Side-chain changes in a nanobody against a Chloroflexota protein

The target was a virulence factor domain-containing protein from unclassified Chloroflexota, possibly a single domain of it.

Target sequence: MATLSIIWWRDIPAQVVAKDGRRSSKVVLHPRFQVAIDKAANRAGRREYNAYIAEWRKTQRPCGDDLETEVRTEAERLETEYTKHHLAELIQSGGVAGGPALPPATTSEISAT

Starting nanobody, numbered sequentially along the chain: QVQLQESGGGLVQAGGSLRLSCAASGQFDNTIMMGWFRQAPGKEREFVALINMIGPKTYYADSVQGRFTISRDNAETTVYLQMNSLKPEDTAVYYCAALSDSDDDSERLQLYWGQGTQVTVSS

Here is the predicted structure of the unmutated complex.
Amino acid sequence: MATLSIIWWRDIPAQVVAKDGRRSSKVVLHPRFQVAIDKAANRAGRREYNAYIAEWRKTQRPCGDDLETEVRTEAERLETEYTKHHLAELIQSGGVAGGPALPPATTSEISAT
Amino acid sequence: QVQLQESGGGLVQAGGSLRLSCAASGQFDNTIMMGWFRQAPGKEREFVALINMIGPKTYYADSVQGRFTISRDNAETTVYLQMNSLKPEDTAVYYCAALSDSDDDSERLQLYWGQGTQVTVSS
Repeated sequence: MATLSIIWWRDIPAQVVAKDGRRSSKVVLHPRFQVAIDKAANRAGRREYNAYIAEWRKTQRPCGDDLETEVRTEAERLETEYTKHHLAELIQSGGVAGGPALPPATTSEISAT
Repeated sequence: QVQLQESGGGLVQAGGSLRLSCAASGQFDNTIMMGWFRQAPGKEREFVALINMIGPKTYYADSVQGRFTISRDNAETTVYLQMNSLKPEDTAVYYCAALSDSDDDSERLQLYWGQGTQVTVSS
């Protein structure tokens, strides 16, 4: 039975994977998603490494047998849903959909280099 | 299952360099991050360096920043740790780690570990 998984850091998606036994297909989302994850983690004070790793999760659902089409279609949906504006809101909330804006990381720029 | 095999450890004088390698095999196509941790005798395992397998982002512990460089070979899912300007304090068993999806866990990613490779830095 084929399944489609989305890999998230908190509520920011990173990639889509579909599997059916040993067969698999994967699409990595546009680089702006990883940039958003990094900024959200910094904003949320999740710089300690155990805390950062612990926020990675997956969701999954059954999917059709054409694994490549399944991942492409879902990736296109995510690329459309997560606009630059939507990612900016997620960054401000530390990656929590609908969460309150957090104070900016005031000491993050000590290394002016 | 993701399997990790480290290599490149050994004995080196302070100020010297070593390059560690970690080859991933098995179901590694869902690996999100790979990296290195180390454990000195009598201490807890501590973070050293990590590389995001999705993009080019790297992360380092403060104690190794500027001296160690993590990199990867995209073709074979091999991760390297170039260790320069080694100090006796760097003496430890170095473990490769991978954060990856498990077929048996529907909502959790798994952290896989290698067996470790000894690095000894003499003064």

All structures were modeled, and the effects on binding are estimates that no experiment has tested.

1. The first variant changed asparagine 30 to glutamine, isoleucine 54 to valine and aspartate 105 to tryptophan. Asn30 in CDR1 had touched the target's Val17, Ile54 in CDR2 its Val28, and Asp105 in CDR3 nothing consistently. The predicted effect was neutral, so the starting design remained the baseline. Gln30 moved to target Lys19 and Trp105 found no steady partner, while Val54 kept the Val28 contact, suggesting that a smaller branched side chain sufficed.

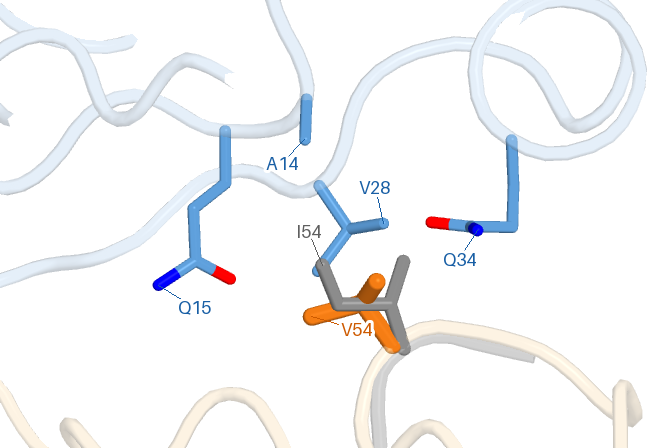
Isoleucine 54 to valine near target Ala14, Gln15, Val28 and Gln34, with the old side chain gray, the new one orange and target residues blue. In every panel, a dashed line is a polar contact in that particular model; the description keeps to bonds found in a majority of the models.

2. Next came asparagine 52 to aspartate, serine 102 to glycine and leucine 109 to methionine. Asn52 had hydrogen-bonded to target Gln34, the Ser102 backbone to Lys58, and Leu109 had rested on Ile7 and Trp56. Expected affinity was essentially unchanged, and the baseline stood. Asp52 lost its bond, but Gly102 kept one that needed no side chain. Met109, flexible and still hydrophobic, preserved the packing and added target Arg57.

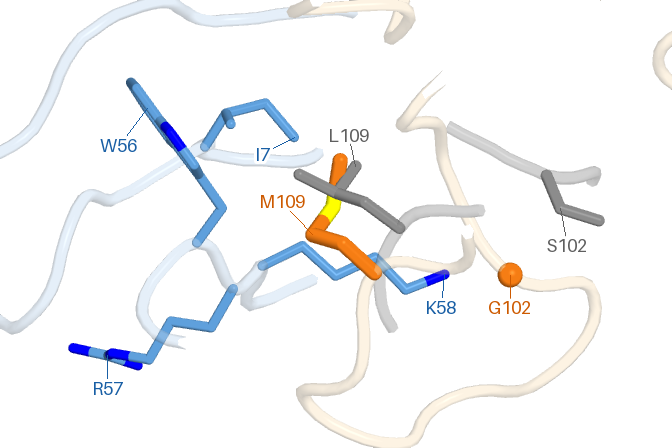
Leucine 109 to methionine and serine 102 to glycine, with target Ile7, Trp56, Arg57 and Lys58.

3. This variant combined methionine 33 to leucine, in CDR1, with glutamate 107 to threonine, in CDR3. Met33 had packed against the target's helical Tyr52, while Glu107 had only grazed Arg57 and Lys58. It outperformed the baseline in silico by a wide margin and replaced it. Leu33 reached target Ile53 and Trp56 as well as Tyr52, whereas Thr107 stayed peripheral. Branched leucine plausibly filled this hydrophobic patch better, although neither change was tested alone.

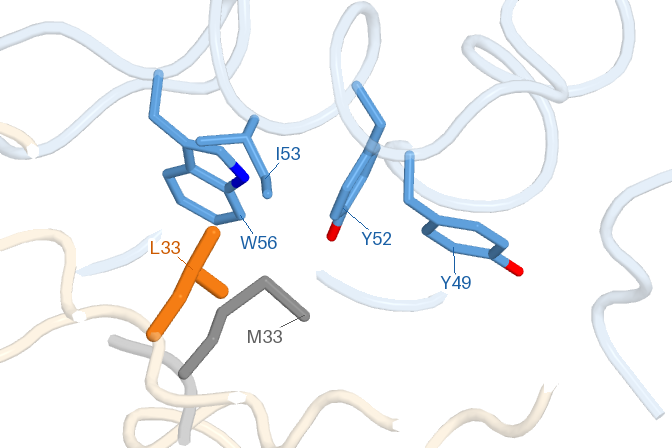
Methionine 33 to leucine beside target Tyr49, Tyr52, Ile53 and Trp56.

4. The changes were asparagine 30 to serine, asparagine 52 to aspartate and aspartate 105 to glutamate. In the new baseline, Asn30 hydrogen-bonded to target Gln15 and Lys26, Asn52 to Gln34, and the Asp105 backbone to Lys58. The predicted effect was negative, and the variant was discarded. The pose shifted, with Asp52 bonding to target Gln34 and Tyr52 while Ser30 and Glu105 lost their bonds. Since Asp52 had been tolerated earlier, those losses or the shift may have mattered more.

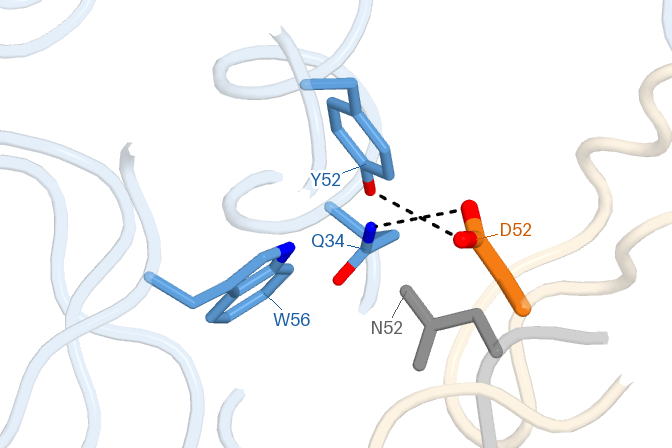
Asparagine 52 to aspartate, with target Gln34, Tyr52 and Trp56.

5. Isoleucine 32 to threonine was joined by aspartate 103 to asparagine and leucine 109 to isoleucine. Ile32 in CDR1 had lain against target Ile7 and Trp56, Asp103 had formed a salt bridge with Lys19, and Leu109 had covered Trp56, Arg57 and Lys58. The variant was expected to be a much weaker binder and was dropped. Ile109 kept its partners, but uncharged Asn103 lost the bridge and Thr32 lost target Ile7. A small, polar side chain probably suited that nonpolar site poorly.

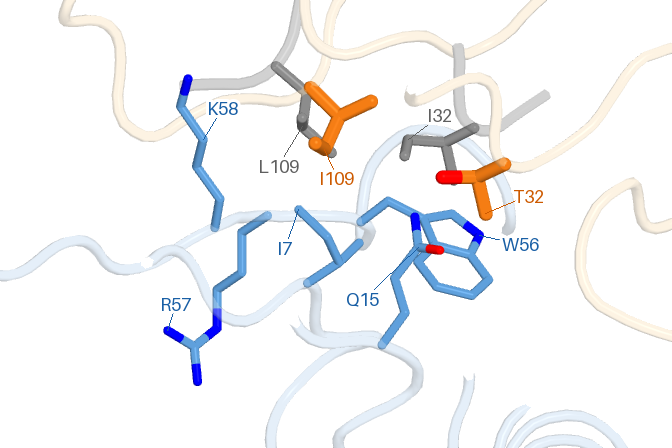
Leucine 109 to isoleucine and isoleucine 32 to threonine, with target Ile7, Gln15, Trp56, Arg57 and Lys58.

6. Two aromatic rings were introduced, through isoleucine 32 to phenylalanine and leucine 99 to tyrosine. Both original residues had touched target Trp56, Ile32 alongside Ile7, and Leu99, from CDR3, alongside Ile53. The pair was expected to hurt binding severely and was not kept. The rings retained those partners, but the binder's Leu33 lost target Ile53. Crowding may have contributed, though the contacts alone did not explain so large a decline.

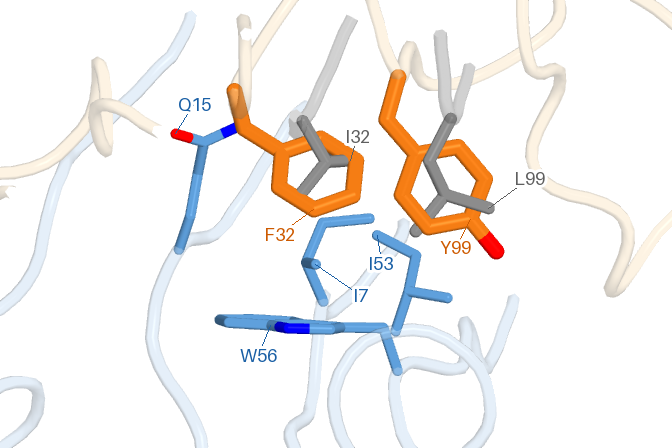
Isoleucine 32 to phenylalanine and leucine 99 to tyrosine, with target Ile7, Gln15, Ile53 and Trp56.

7. This variant carried isoleucine 32 to valine, leucine 50 to threonine and threonine 107 to isoleucine. Ile32 had bridged target Ile7 and Trp56, Leu50 in CDR2 had rested on Tyr52, and Thr107 had brushed Lys58. It underperformed badly in silico, leaving the baseline in place. Ile107 gained a backbone-to-backbone hydrogen bond with target Lys58, but Val32 lost Ile7 and Thr50 lost Tyr52. Shortening these side chains likely loosened the hydrophobic packing.

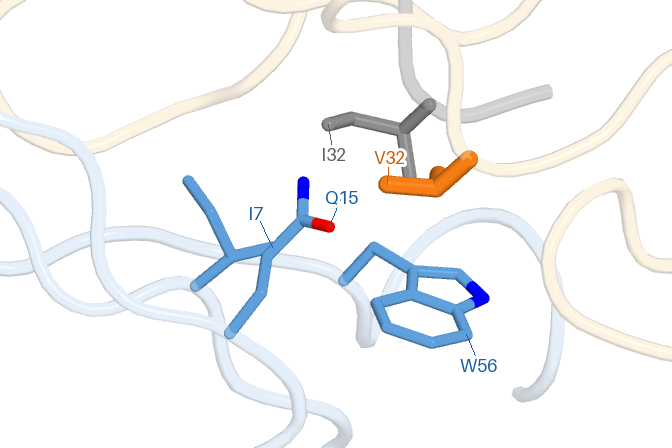
Isoleucine 32 to valine near target Ile7, Gln15 and Trp56.

8. Glycine 55 to serine and threonine 58 to valine, both in CDR2, accompanied serine 106 to proline in CDR3. Only Ser106 had had a steady target partner, Gln60. The predicted effect was positive, and this variant became the baseline. Ser55 now touched target Gln34, Val58 made no steady contact, and the Pro106 backbone bonded to target Lys58 in place of Asp105. The added contact or stiffer loops may have helped, but the individual contributions were unresolved.

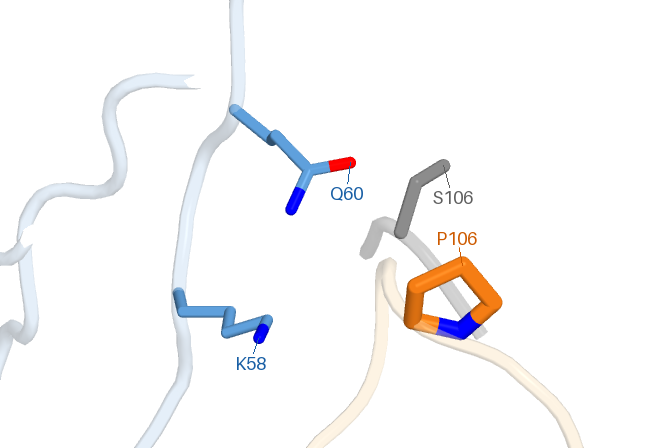
Serine 106 to proline, with target Lys58 and Gln60.

9. The next changes were isoleucine 32 to tyrosine and leucine 109 to glutamate. Both old side chains had packed against target Trp56, with Ile32 also touching Ile7, and Leu109 also Arg57 and Lys58. Together the changes were expected to reduce affinity sharply, and they were rejected. No reliable pose emerged, so new contacts could not be assigned. A bulky polar ring and a charge were presumably poor companions for the tryptophan.

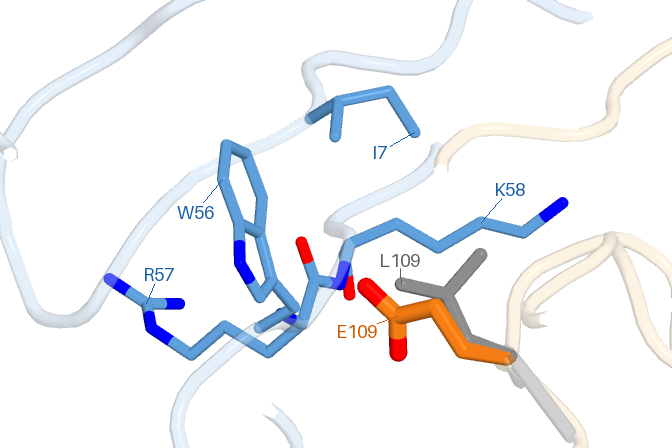
Leucine 109 to glutamate, with the variant laid onto the baseline pose beside target Ile7, Trp56, Arg57 and Lys58.

10. Lysine 57 to arginine, in CDR2, was paired with proline 106 to arginine. Lys57 had formed a salt bridge with the target's helical Asp38, and the Pro106 backbone had bonded to Lys58. The variant matched the baseline in silico and was not adopted. Arg57 kept the bridge and added packing on target Gln34 and Asp38, while Arg106 lost the backbone bond. Either positive side chain appeared to suit Asp38, although opposing effects could have canceled.

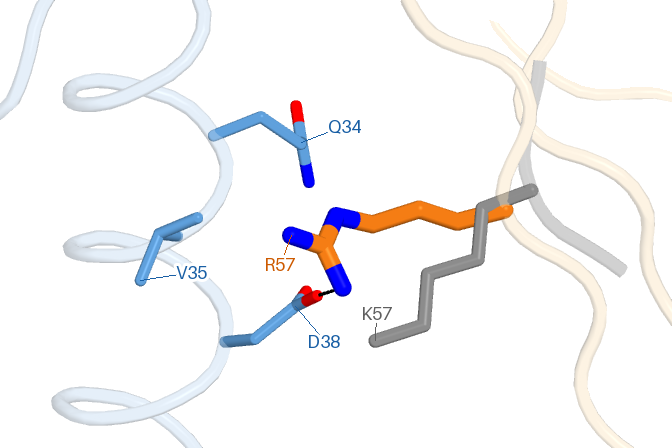
Lysine 57 to arginine, with target Gln34, Val35 and Asp38.

11. Here the changes were asparagine 30 to arginine and isoleucine 54 to proline. Asn30 had only skimmed the target's strands, whereas Ile54 had contacted Gln15, Val28 and Trp56. The predicted effect was strongly negative, so the baseline was retained. Arg30 placed a positive charge beside target Lys19, Pro54 lost Trp56, and the binder's Leu33 and Ser55 lost Ile53 and Gln34, respectively. Charge repulsion and a constrained CDR2 backbone were both plausible causes.

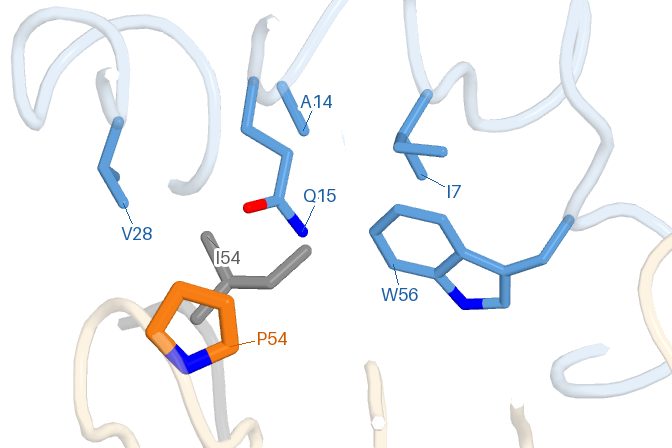
Isoleucine 54 to proline among target Ile7, Ala14, Gln15, Val28 and Trp56.

12. CDR3 received aspartate 101 to serine, arginine 108 to tyrosine and leucine 109 to tyrosine. Asp101 had formed a salt bridge with target Lys58, Arg108 had grazed that lysine, and Leu109 had covered Trp56 through Lys58. The variant was expected to be a weaker binder and was set aside. Tyr108 made no steady contact, and Tyr109 added target Ile7. Ser101 offered Lys58 only a hydrogen bond, so the lost charge pairing may have outweighed the extra packing.

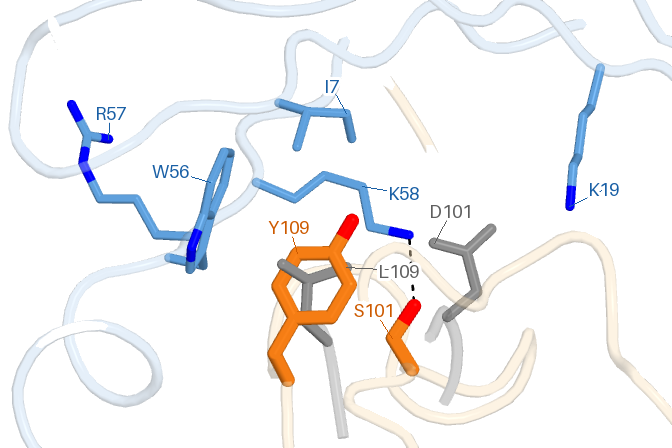
Leucine 109 to tyrosine and aspartate 101 to serine, with target Ile7, Lys19, Trp56, Arg57 and Lys58.

13. This variant made three changes: asparagine 30 to threonine, leucine 33 to phenylalanine and tyrosine 59 to arginine. Asn30 had been peripheral, Leu33 had packed against target Tyr52 and Ile53, and Tyr59 in CDR2 had bonded to Asp38 while resting on Tyr49. It underperformed markedly in silico and was discarded. Thr30 remained marginal, Phe33 exchanged target Tyr52 for Trp56, and Arg59 bonded to Tyr49 instead of Asp38. The ring at 33 possibly fitted the helix less well than leucine.

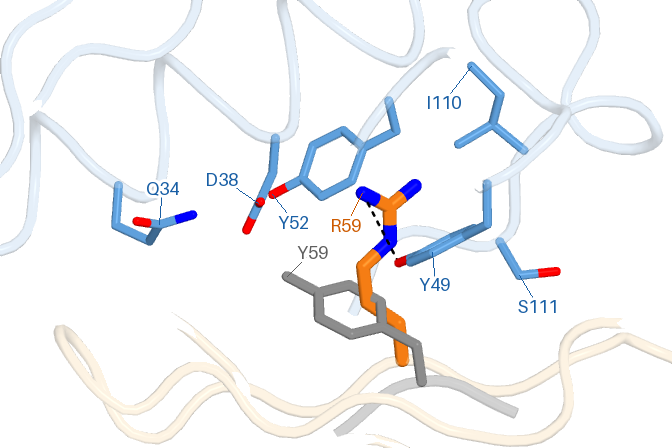
Tyrosine 59 to arginine, with target Gln34, Asp38, Tyr49, Tyr52, Ile110 and Ser111.

14. Aspartate 29 to leucine was combined with leucine 33 to phenylalanine and leucine 99 to arginine. Asp29 in CDR1 had paired with target Lys19, Leu33 had touched Tyr52 and Ile53, and Leu99 had touched Ile53 and Trp56. The set was expected to hurt and was not carried forward. Leu29 lost the salt bridge, Phe33 again lost target Tyr52, and Arg99 traded hydrophobic packing for a hydrogen bond to the Trp56 backbone. Any of these losses could have been responsible.

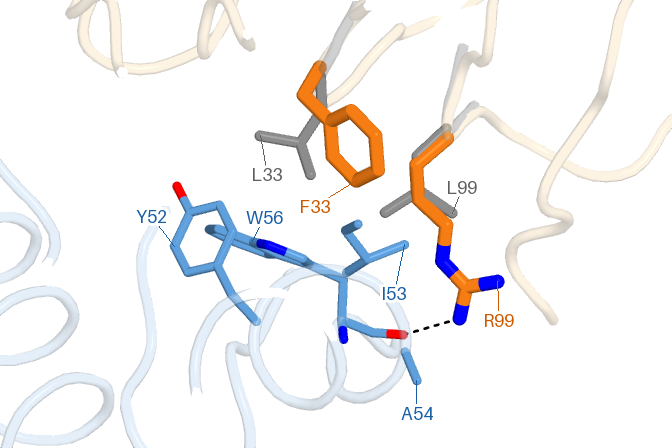
Leucine 33 to phenylalanine and leucine 99 to arginine, with target Tyr52, Ile53, Ala54 and Trp56.

15. Tyrosine 59 to arginine returned, now with arginine 108 to serine. Tyr59 had engaged target Asp38 and Tyr49, while Arg108 had merely brushed Lys58. The changes were expected to reduce affinity, and the baseline stayed. Ser108 was equally marginal, but Arg59 lost both partners and only grazed target Ala41 and Tyr52. Position 59 was therefore the likelier cause, with arginine forming no salt bridge to the nearby aspartate.

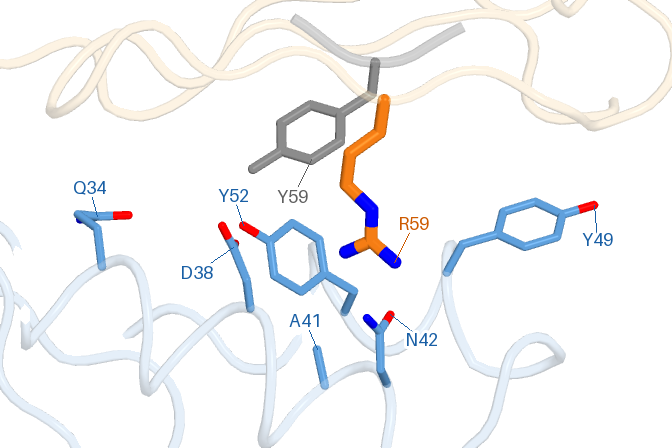
Tyrosine 59 to arginine near target Gln34, Asp38, Ala41, Asn42, Tyr49 and Tyr52.

16. Within CDR2, serine 55 to leucine was tested with tyrosine 59 to serine. Ser55 had touched target Gln34, and Tyr59 had contacted Asp38 and Tyr49. The predicted effect was negligible, and neither change was kept. Leu55 added target Pro31, while Ser59 retained Tyr49 but lost the Asp38 bond. That bond was apparently dispensable, unless Leu55 compensated, suggesting that arginine's bulk or charge had been the earlier difficulty.

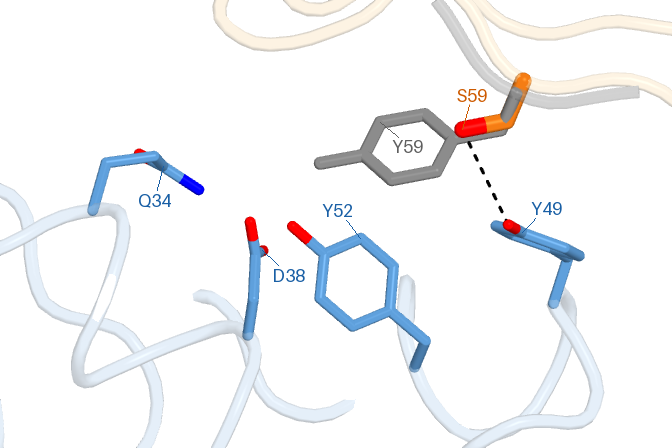
Tyrosine 59 to serine, with target Gln34, Asp38, Tyr49 and Tyr52.

17. Serine 55 to alanine accompanied leucine 99 to methionine. Ser55 had lain against target Gln34, and Leu99 against Ile53 and Trp56. The variant was expected to bind about as well as the baseline, which was retained. Both new residues kept those contacts. The serine hydroxyl thus seemed unnecessary, and flexible, nonpolar methionine appeared an adequate substitute for leucine.

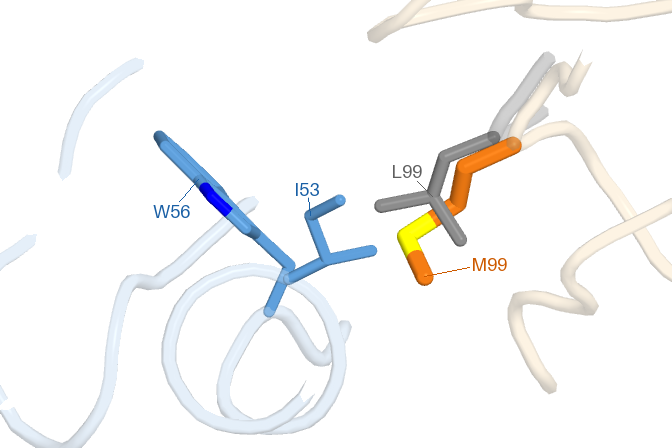
Leucine 99 to methionine beside target Ile53 and Trp56.

18. The changes were asparagine 30 to tryptophan, proline 106 to lysine and leucine 111 to alanine. Asn30 had made only glancing contacts, the Pro106 backbone had bonded to target Lys58, and Leu111 in CDR3 had packed against Ile53. The variant underperformed in silico and was dropped. Trp30 spread across target Val17, Lys19, Ser24 and Lys26, but Lys106 lost its bond and Ala111 its contact. As arginine had been tolerated at 106, the lost Ile53 packing or the bulk of Trp30 seemed likelier explanations.

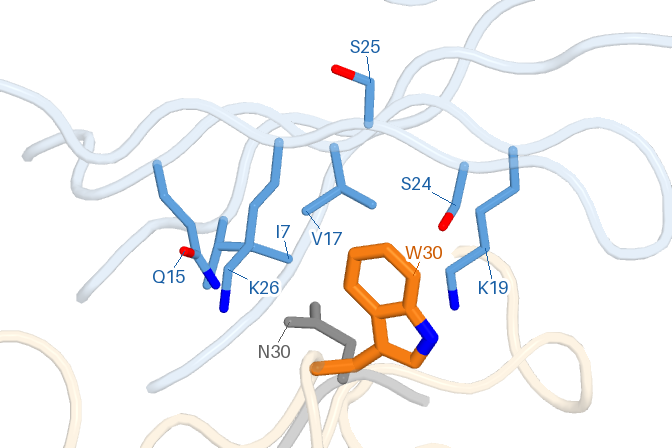
Asparagine 30 to tryptophan, with target Ile7, Gln15, Val17, Lys19, Ser24, Ser25 and Lys26.

The best design overall was variant 8, carrying methionine 33 to leucine, glycine 55 to serine, threonine 58 to valine, serine 106 to proline and glutamate 107 to threonine. Its interface was modeled with confidence, and it was expected to be a much stronger binder than the starting nanobody.

Final sequence: QVQLQESGGGLVQAGGSLRLSCAASGQFDNTILMGWFRQAPGKEREFVALINMISPKVYYADSVQGRFTISRDNAETTVYLQMNSLKPEDTAVYYCAALSDSDDDPTRLQLYWGQGTQVTVSS

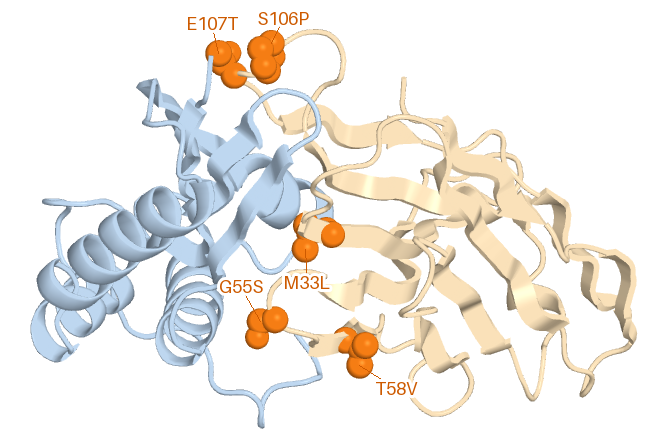
The final complex, with the target pale blue, the binder pale orange and side chains that differ from the start as orange spheres.

For this target, the predictions favored aliphatic side chains against the hydrophobic surface formed by its Ile7, Tyr49, Tyr52, Ile53 and Trp56. The binder supplied Ile32, Leu33, Leu50, Ile54, Leu99, Leu109 and Leu111, supported by framework Phe37 and Phe47. Methionine was tolerated at 99 and 109, and valine at 54, whereas every variant that replaced Ile32 fared far worse in silico.

Around that surface, the models favored binder Asp29 and Asp101 opposite target Lys19 and Lys58, and a positive residue at 57 opposite Asp38. Binder Asn52 and Ser55 met target Gln34, Tyr59 met Asp38 and Tyr49, and the backbone at 106 bonded to Lys58, although each of these positions accepted a substitute in some variant.

The predictions disfavored aromatic rings at binder positions 32, 33, 99 and 109, charges at 99 and 109, shorter side chains at 32, 50 and 111, proline at 54, and arginine at 30 or 59. Because every variant combined changes, these preferences remained inferences, but they pointed to a close aliphatic fit bordered by complementary charges.